# Substitutions in an antibody Fv against a RelE/ParE family toxin

The target is a bacterial type II toxin-antitoxin system RelE/ParE family toxin: MIDRTKKLPARFYMNPAGRMPVREWILELPQADRHRIGVDIQRVEFGWPIGRPHCAPLGHGLWEVRSALDSSRIARVIFCMGEGHMILLHGFIKKTQKTPQTDIDLALKRKKEVS

The starting Fv, with VH and VL each numbered sequentially: VH: EVKLHQSGAELVNPGASVKISCKAPGYGNSFPVAEWVKQRPGHGLEWIGEIVTAGGFTNYNEKFKDKATFTADTSSNTAYMQLSSLTSDDSAVYYCAKTEELYWGQGTTVTVSS VL: DIELTQSPSSMYASLGERVTITCKASQDIEDDINWFQQKPGKSPKTLIYHAKKLADGVPSRFSGSGSGQDYSLIISSLEFEDMGIYYCLQNETPPLTFGGGTKLELK

All structures and binding outcomes here are computed predictions, not measurements.

## VH phenylalanine 57 to proline

Q: VH Phe57, in CDR-H2, rests against target Gln42 and Phe46. Is proline predicted to compromise binding relative to the reference, our starting design?

A: Yes, so the reference stays. Proline reaches target Val39, Gln42 and Arg43 but leaves Phe46, and VH Gly55 loses its backbone hydrogen bond to target Asp3. The rigid ring may distort the loop.

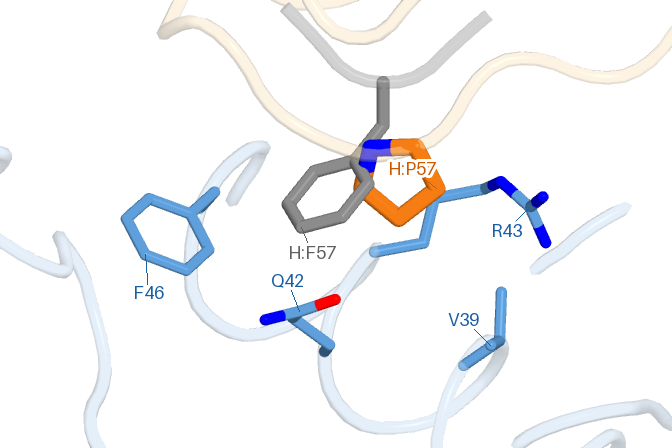
VH Phe57 (gray) to proline (orange), with target Val39, Gln42, Arg43 and Phe46 (blue). Dashes in these pictures mark polar contacts in a single prediction; the text follows the consensus of the predictions, so the two can differ.

## VH valine 52 to isoleucine

Q: VH Val52, also in CDR-H2, lies against target Arg43. Would isoleucine be a predicted step backward?

A: No, more like standing still, and it is not kept. The extra carbon reaches target Ile50, apparently too small a gain to matter.

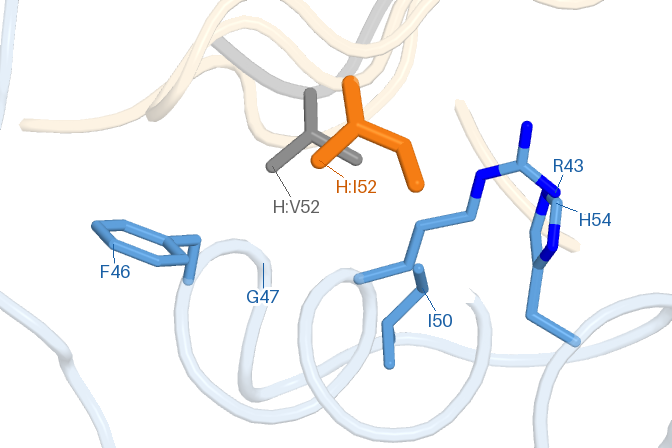
VH Val52 to isoleucine, with target Arg43, Phe46 and Ile50.

## VH asparagine 59 to phenylalanine

Q: VH Asn59, in CDR-H2, only grazes target His54. What is phenylalanine likely to do to predicted binding?

A: Likely nothing. The ring settles against His54 without evident benefit, and asparagine stays.

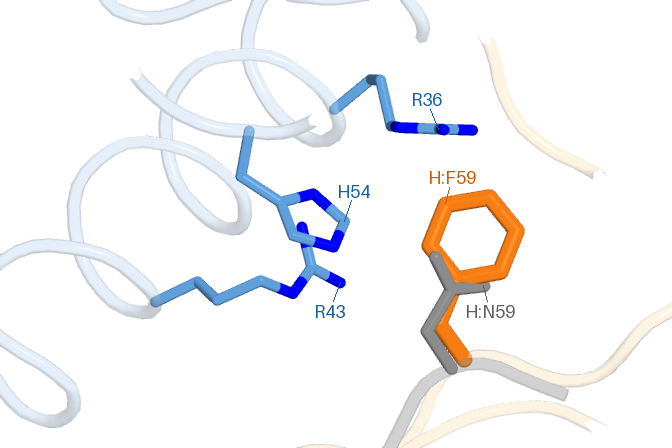
VH Asn59 to phenylalanine, with target Arg36, Arg43 and His54.

## VL asparagine 91 to aspartate

Q: VL Asn91, in CDR-L3, brushes target Arg52, Pro53 and Arg66. Would aspartate disrupt modelled binding?

A: No, binding looks undisturbed, and the reference holds. Aspartate lies against Arg52 while VH Glu100 loses its salt bridge to that arginine, perhaps an even trade.

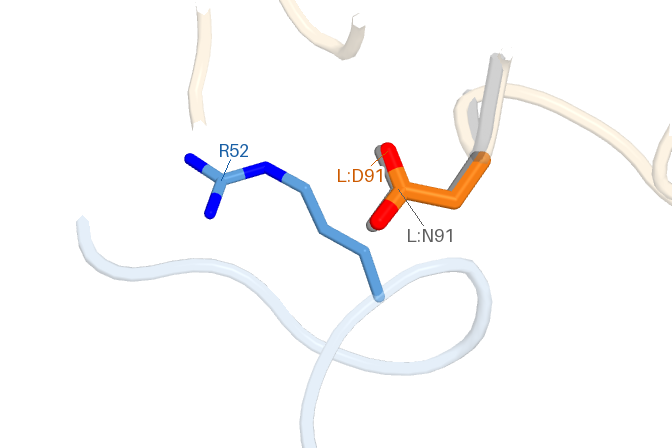
VL Asn91 to aspartate, with target Arg52.

## VL glutamate 30 to asparagine

Q: VL Glu30, in CDR-L1, forms a salt bridge with target Lys94, touches Gln97 and Lys98, and hydrogen-bonds to the Lys98 backbone. Does asparagine compromise predicted binding?

A: No, it matches the reference, which stays. Asparagine retains only the contact with Lys98, so the Lys94 bridge seems dispensable.

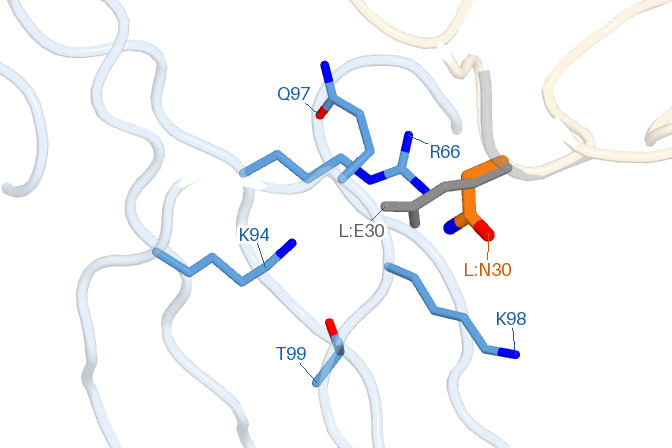
VL Glu30 to asparagine, with target Lys94, Gln97 and Lys98.

## VH glycine 56 to proline and VL aspartate 32 to asparagine

Q: VH Gly56 skims target Ile2, while VL Asp32, in CDR-L1, forms salt bridges with target Arg52 and Arg66. Would proline and asparagine, respectively, be a predicted step backward?

A: No, the design stands still, and neither is kept. Proline finds no lasting contact, and asparagine hydrogen-bonds to Arg52. Both bridges vanish, as do those to target Lys94 and Arg76, so the contacts do not explain the tie.

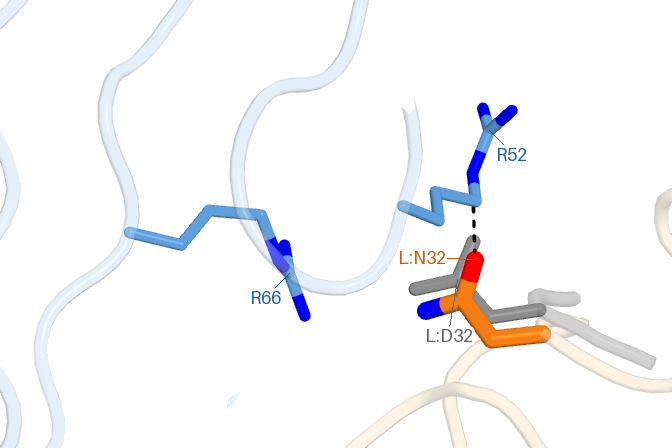
VL Asp32 to asparagine, with target Arg52 and Arg66.

## VL glutamate 92 to phenylalanine

Q: VL Glu92, in CDR-L3, makes a salt bridge with target Arg76 and a hydrogen bond from its backbone to target Arg66. What is phenylalanine likely to do to predicted binding?

A: Likely enhance it, and this design becomes the reference. The ring only lightly touches target Pro53, Arg66, Ile74, Arg76 and Gln97, which hardly explains the gain. Possibly Ile74 and the arginines' carbon stems prefer a nonpolar neighbour.

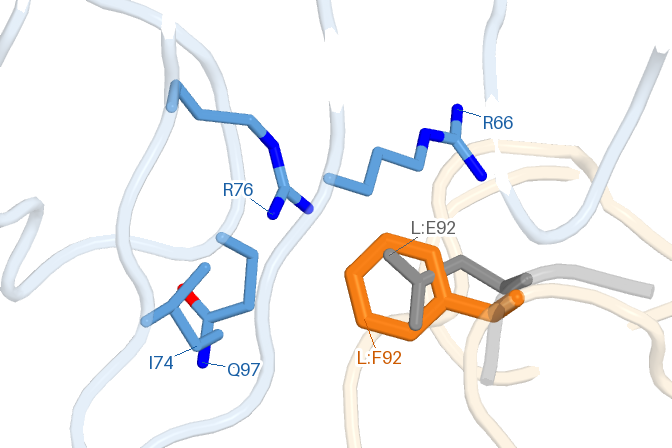
VL Glu92 to phenylalanine, with target Arg66, Ile74, Arg76 and Gln97.

## VH valine 52 to isoleucine and VL threonine 93 to leucine

Q: VH Val52 now contacts target Arg43 and Phe46, and VL Thr93 grazes target Pro53 and Ala68. Would isoleucine and leucine, respectively, disrupt modelled binding?

A: No, they enhance it, and both enter the reference. Isoleucine adds target Ile50, while leucine covers target Ala68 and Ile74. VH Thr58 and Asn59 engage Arg43, and VL Glu30 switches from target Lys94 to Arg76. Broader hydrophobic contact probably helps. Isoleucine alone was neutral earlier, but leucine is never tested alone, so the credit belongs to the pair.

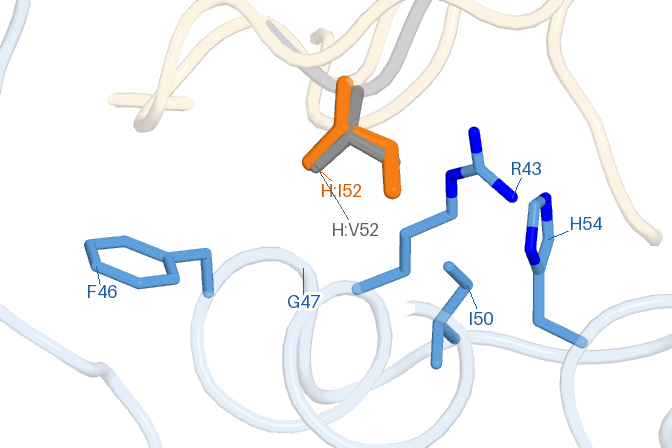
VH Val52 to isoleucine, with target Arg43, Phe46 and Ile50.

## VH alanine 54 to serine

Q: VH Ala54, in CDR-H2, shares a backbone hydrogen bond with target Asp3. Does serine compromise predicted binding?

A: No, it matches the reference and is set aside. Serine hydrogen-bonds to the Asp3 backbone and target Lys7, bonds that may merely replace those to water.

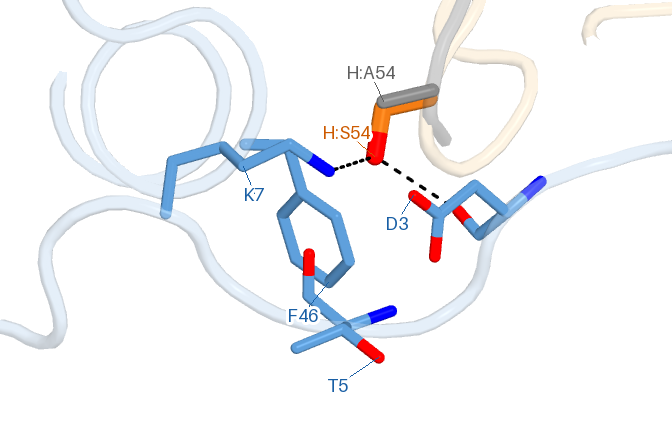
VH Ala54 to serine, with target Asp3, Thr5, Lys7 and Phe46.

## VH phenylalanine 57 to leucine

Q: VH Phe57 still rests on target Gln42 and Phe46. Would leucine be a predicted step backward?

A: No, a step forward, giving a new reference. Leucine keeps both contacts and adds target Arg43. Its branched, nonpolar side chain probably fits this helix more closely than the flat ring, without proline's backbone constraint.

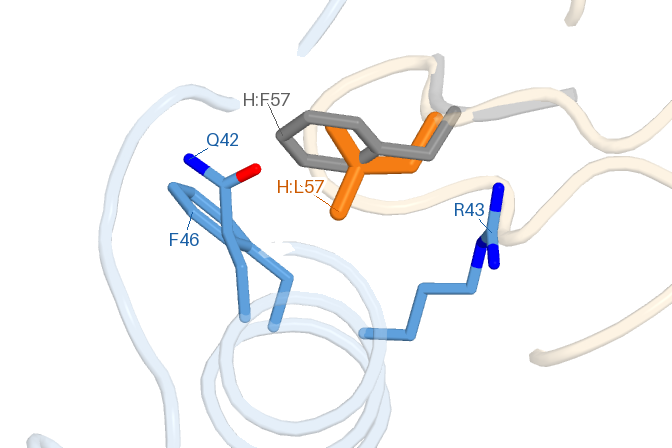
VH Phe57 to leucine, with target Gln42, Arg43 and Phe46.

## VH leucine 57 to glutamate and VL aspartate 28 to glutamate

Q: VH Leu57 covers target Gln42, Arg43 and Phe46, and VL Asp28, in CDR-L1, touches target Gln97. What is glutamate at both likely to do to predicted binding?

A: Likely diminish it, so both are dropped. VH Glu57 abandons the helix for a salt bridge with target Arg4, VH Ile52 loses target Ile50, and VL Glu28 shifts to target Lys98. Lost hydrophobic contact is a plausible cause, though neither substitution is isolated.

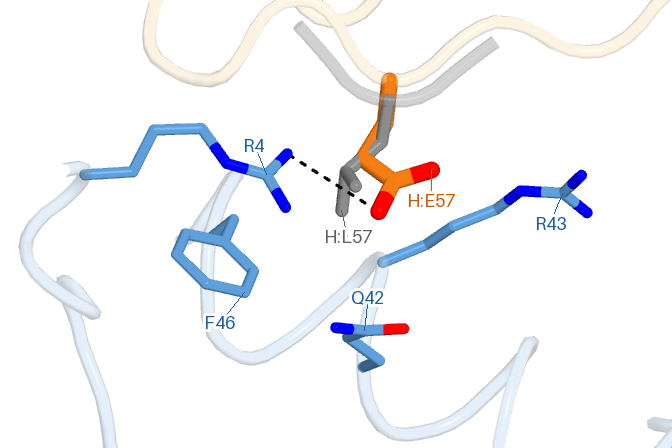
VH Leu57 to glutamate, with target Arg4, Gln42, Arg43 and Phe46.

## VL glutamate 30 to tryptophan

Q: VL Glu30 now pairs with target Arg66 and Arg76, touches Lys98 and sits near the like-charged Glu64. Would tryptophan disrupt modelled binding?

A: Yes, binding is disrupted, and glutamate stays. Tryptophan lies against target Gln97 and Lys98 with no salt bridges. Since uncharged asparagine was tolerated earlier, the cost may come from bulk, or from losing arginine partners that glutamate has acquired since.

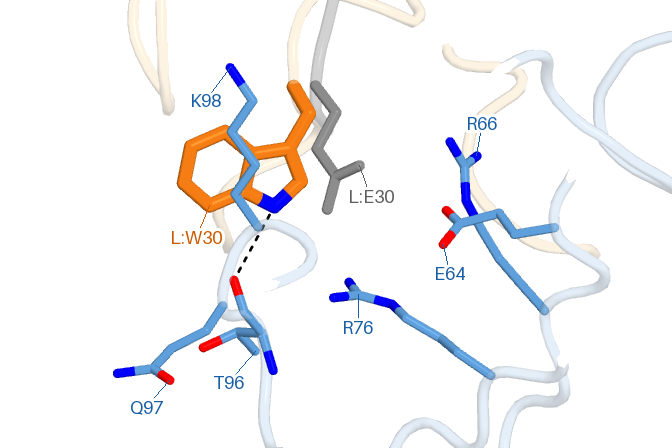
VL Glu30 to tryptophan, with target Glu64, Arg66, Arg76, Gln97 and Lys98.

## VH alanine 54 to serine beside leucine 57

Q: In the current reference, VH Ala54 leans on target Phe46. Does serine compromise predicted binding here?

A: No, it matches the reference, and alanine remains. Serine just brushes target Asp3, Thr5, Lys7 and Phe46, while the VH Gly55 backbone hydrogen-bonds to target Arg4. Either small side chain seems to fit.

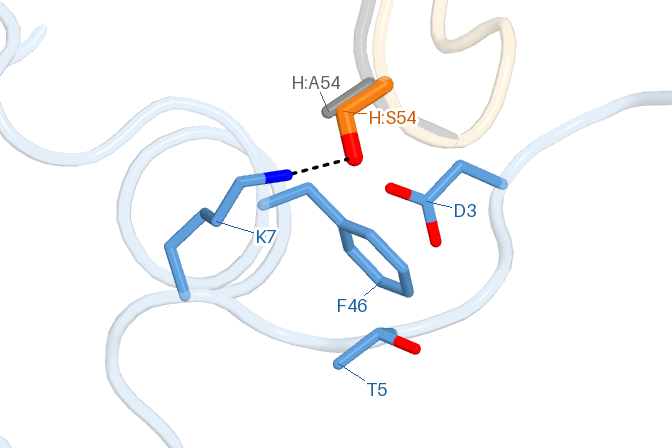
VH Ala54 to serine, with target Asp3, Thr5, Lys7 and Phe46.

## VH serine 30 to proline

Q: VH Ser30, in CDR-H1, has no persistent target contact. Would proline be a predicted step backward?

A: No, more like standing still, so serine stays. Proline makes no lasting contact either, and VH Ile52 slips off target Ile50 at no apparent cost.

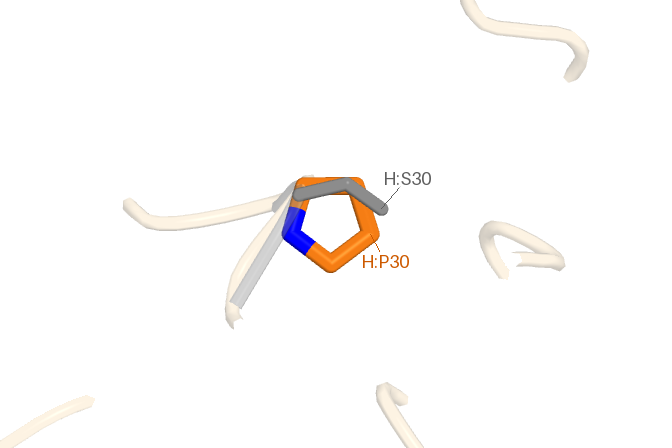
VH Ser30 to proline, with no target residue near enough to draw.

## VL phenylalanine 92 to glutamate

Q: VL Phe92 now packs against target Arg66 and Ile74, its backbone hydrogen-bonded to Arg66. What is glutamate likely to do to predicted binding?

A: Likely diminish it greatly, so phenylalanine stays. Glutamate keeps the backbone bond, forms salt bridges with target Arg66 and Arg76, and hydrogen-bonds to target Gln97. However, VL Glu30 loses both arginines and VL Leu93 leaves target Ala68. The two glutamates may compete for the same partners, while the ring's nonpolar contact goes unreplaced.

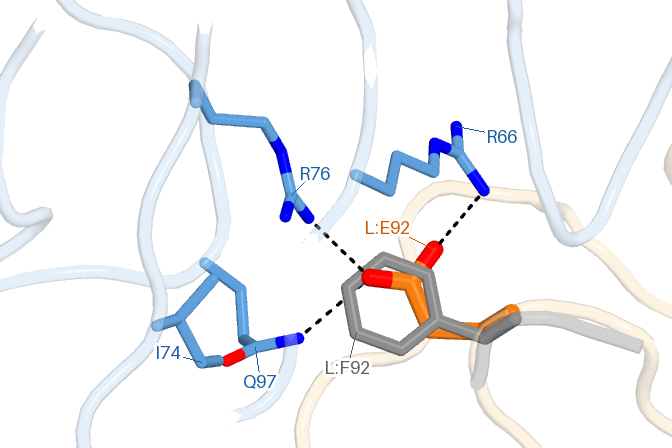
VL Phe92 to glutamate, with target Arg66, Ile74, Arg76 and Gln97.

## VL asparagine 91 to leucine

Q: VL Asn91 now lies against target Arg52. Would leucine disrupt modelled binding?

A: No, binding looks undisturbed, and the reference holds. Leucine only skims target Arg52 and Pro53. With aspartate also neutral, this side chain seems to contribute little.

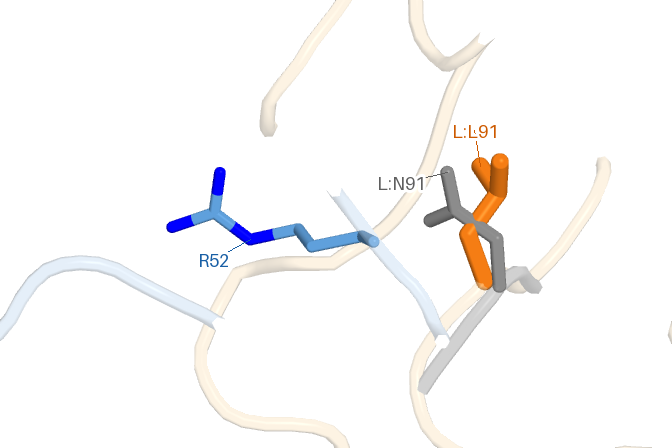
VL Asn91 to leucine, with target Arg52.

## VL proline 94 to serine

Q: VL Pro94, in CDR-L3, sits against target Pro53. Does serine compromise predicted binding?

A: No, it matches the reference and is not adopted. The contact loosens, but VL Leu96 also covers Pro53 and may suffice.

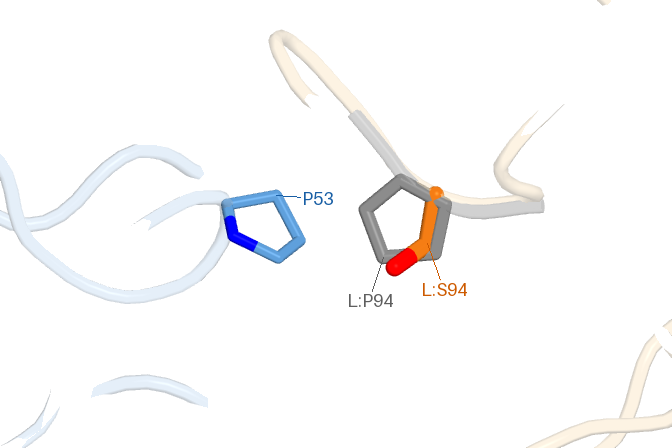
VL Pro94 to serine, with target Pro53.

## VH alanine 54 to serine and VH glutamate 100 to serine

Q: VH Ala54 touches target Phe46, and VH Glu100, in CDR-H3, touches target Gly51. Would serine at both be a predicted step backward?

A: No, the design stands still, and neither is kept. VH Ser54 hydrogen-bonds to the target backbone at Asp3 and Thr5, and VH Ser100 does so at Arg52, while VH Ile52 loses target Ile50. These small exchanges apparently balance.

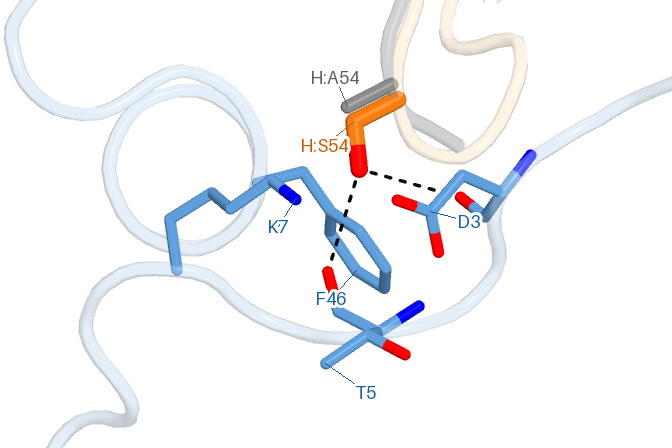
VH Ala54 to serine, with target Asp3, Thr5, Lys7 and Phe46.

## What this target wants from a binder

The best design carries VH Ile52 and Leu57 with VL Phe92 and Leu93. It has a confidently modelled interface and is predicted to bind far better than the start.

Its sequence: VH: EVKLHQSGAELVNPGASVKISCKAPGYGNSFPVAEWVKQRPGHGLEWIGEIITAGGLTNYNEKFKDKATFTADTSSNTAYMQLSSLTSDDSAVYYCAKTEELYWGQGTTVTVSS VL: DIELTQSPSSMYASLGERVTITCKASQDIEDDINWFQQKPGKSPKTLIYHAKKLADGVPSRFSGSGSGQDYSLIISSLEFEDMGIYYCLQNFLPPLTFGGGTKLELK

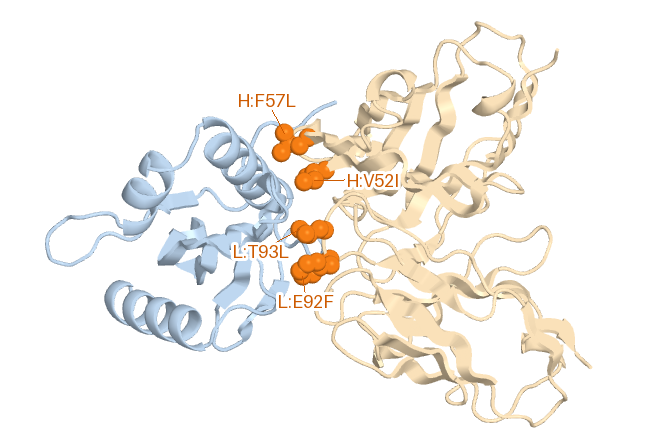
The final complex, with the target pale blue, the binder pale orange and substituted side chains as orange spheres.

The predictions favor nonpolar contact at two sites. On the target helix bearing Gln42, Arg43 and Phe46, they favor leucine at VH 57, with isoleucine at VH 52 reaching toward Ile50. Around target Arg66, Ala68 and Ile74, they favor phenylalanine at VL 92, the best-supported choice, beside leucine at VL 93.

Polar contacts accompany these sites: VL Glu30 with target Arg66 and Arg76, VL Asp32 and His50 with target Arg52, and VH Glu50 with target His54. The substitutions tried at VH 30, 54 and 59 and at VL 91 and 94 make little predicted difference.

The predictions argue against glutamate at VL 92, tryptophan at VL 30, and proline or possibly glutamate at VH 57. Although this surface is rich in arginine, they do not favor trading hydrophobic packing for salt bridges.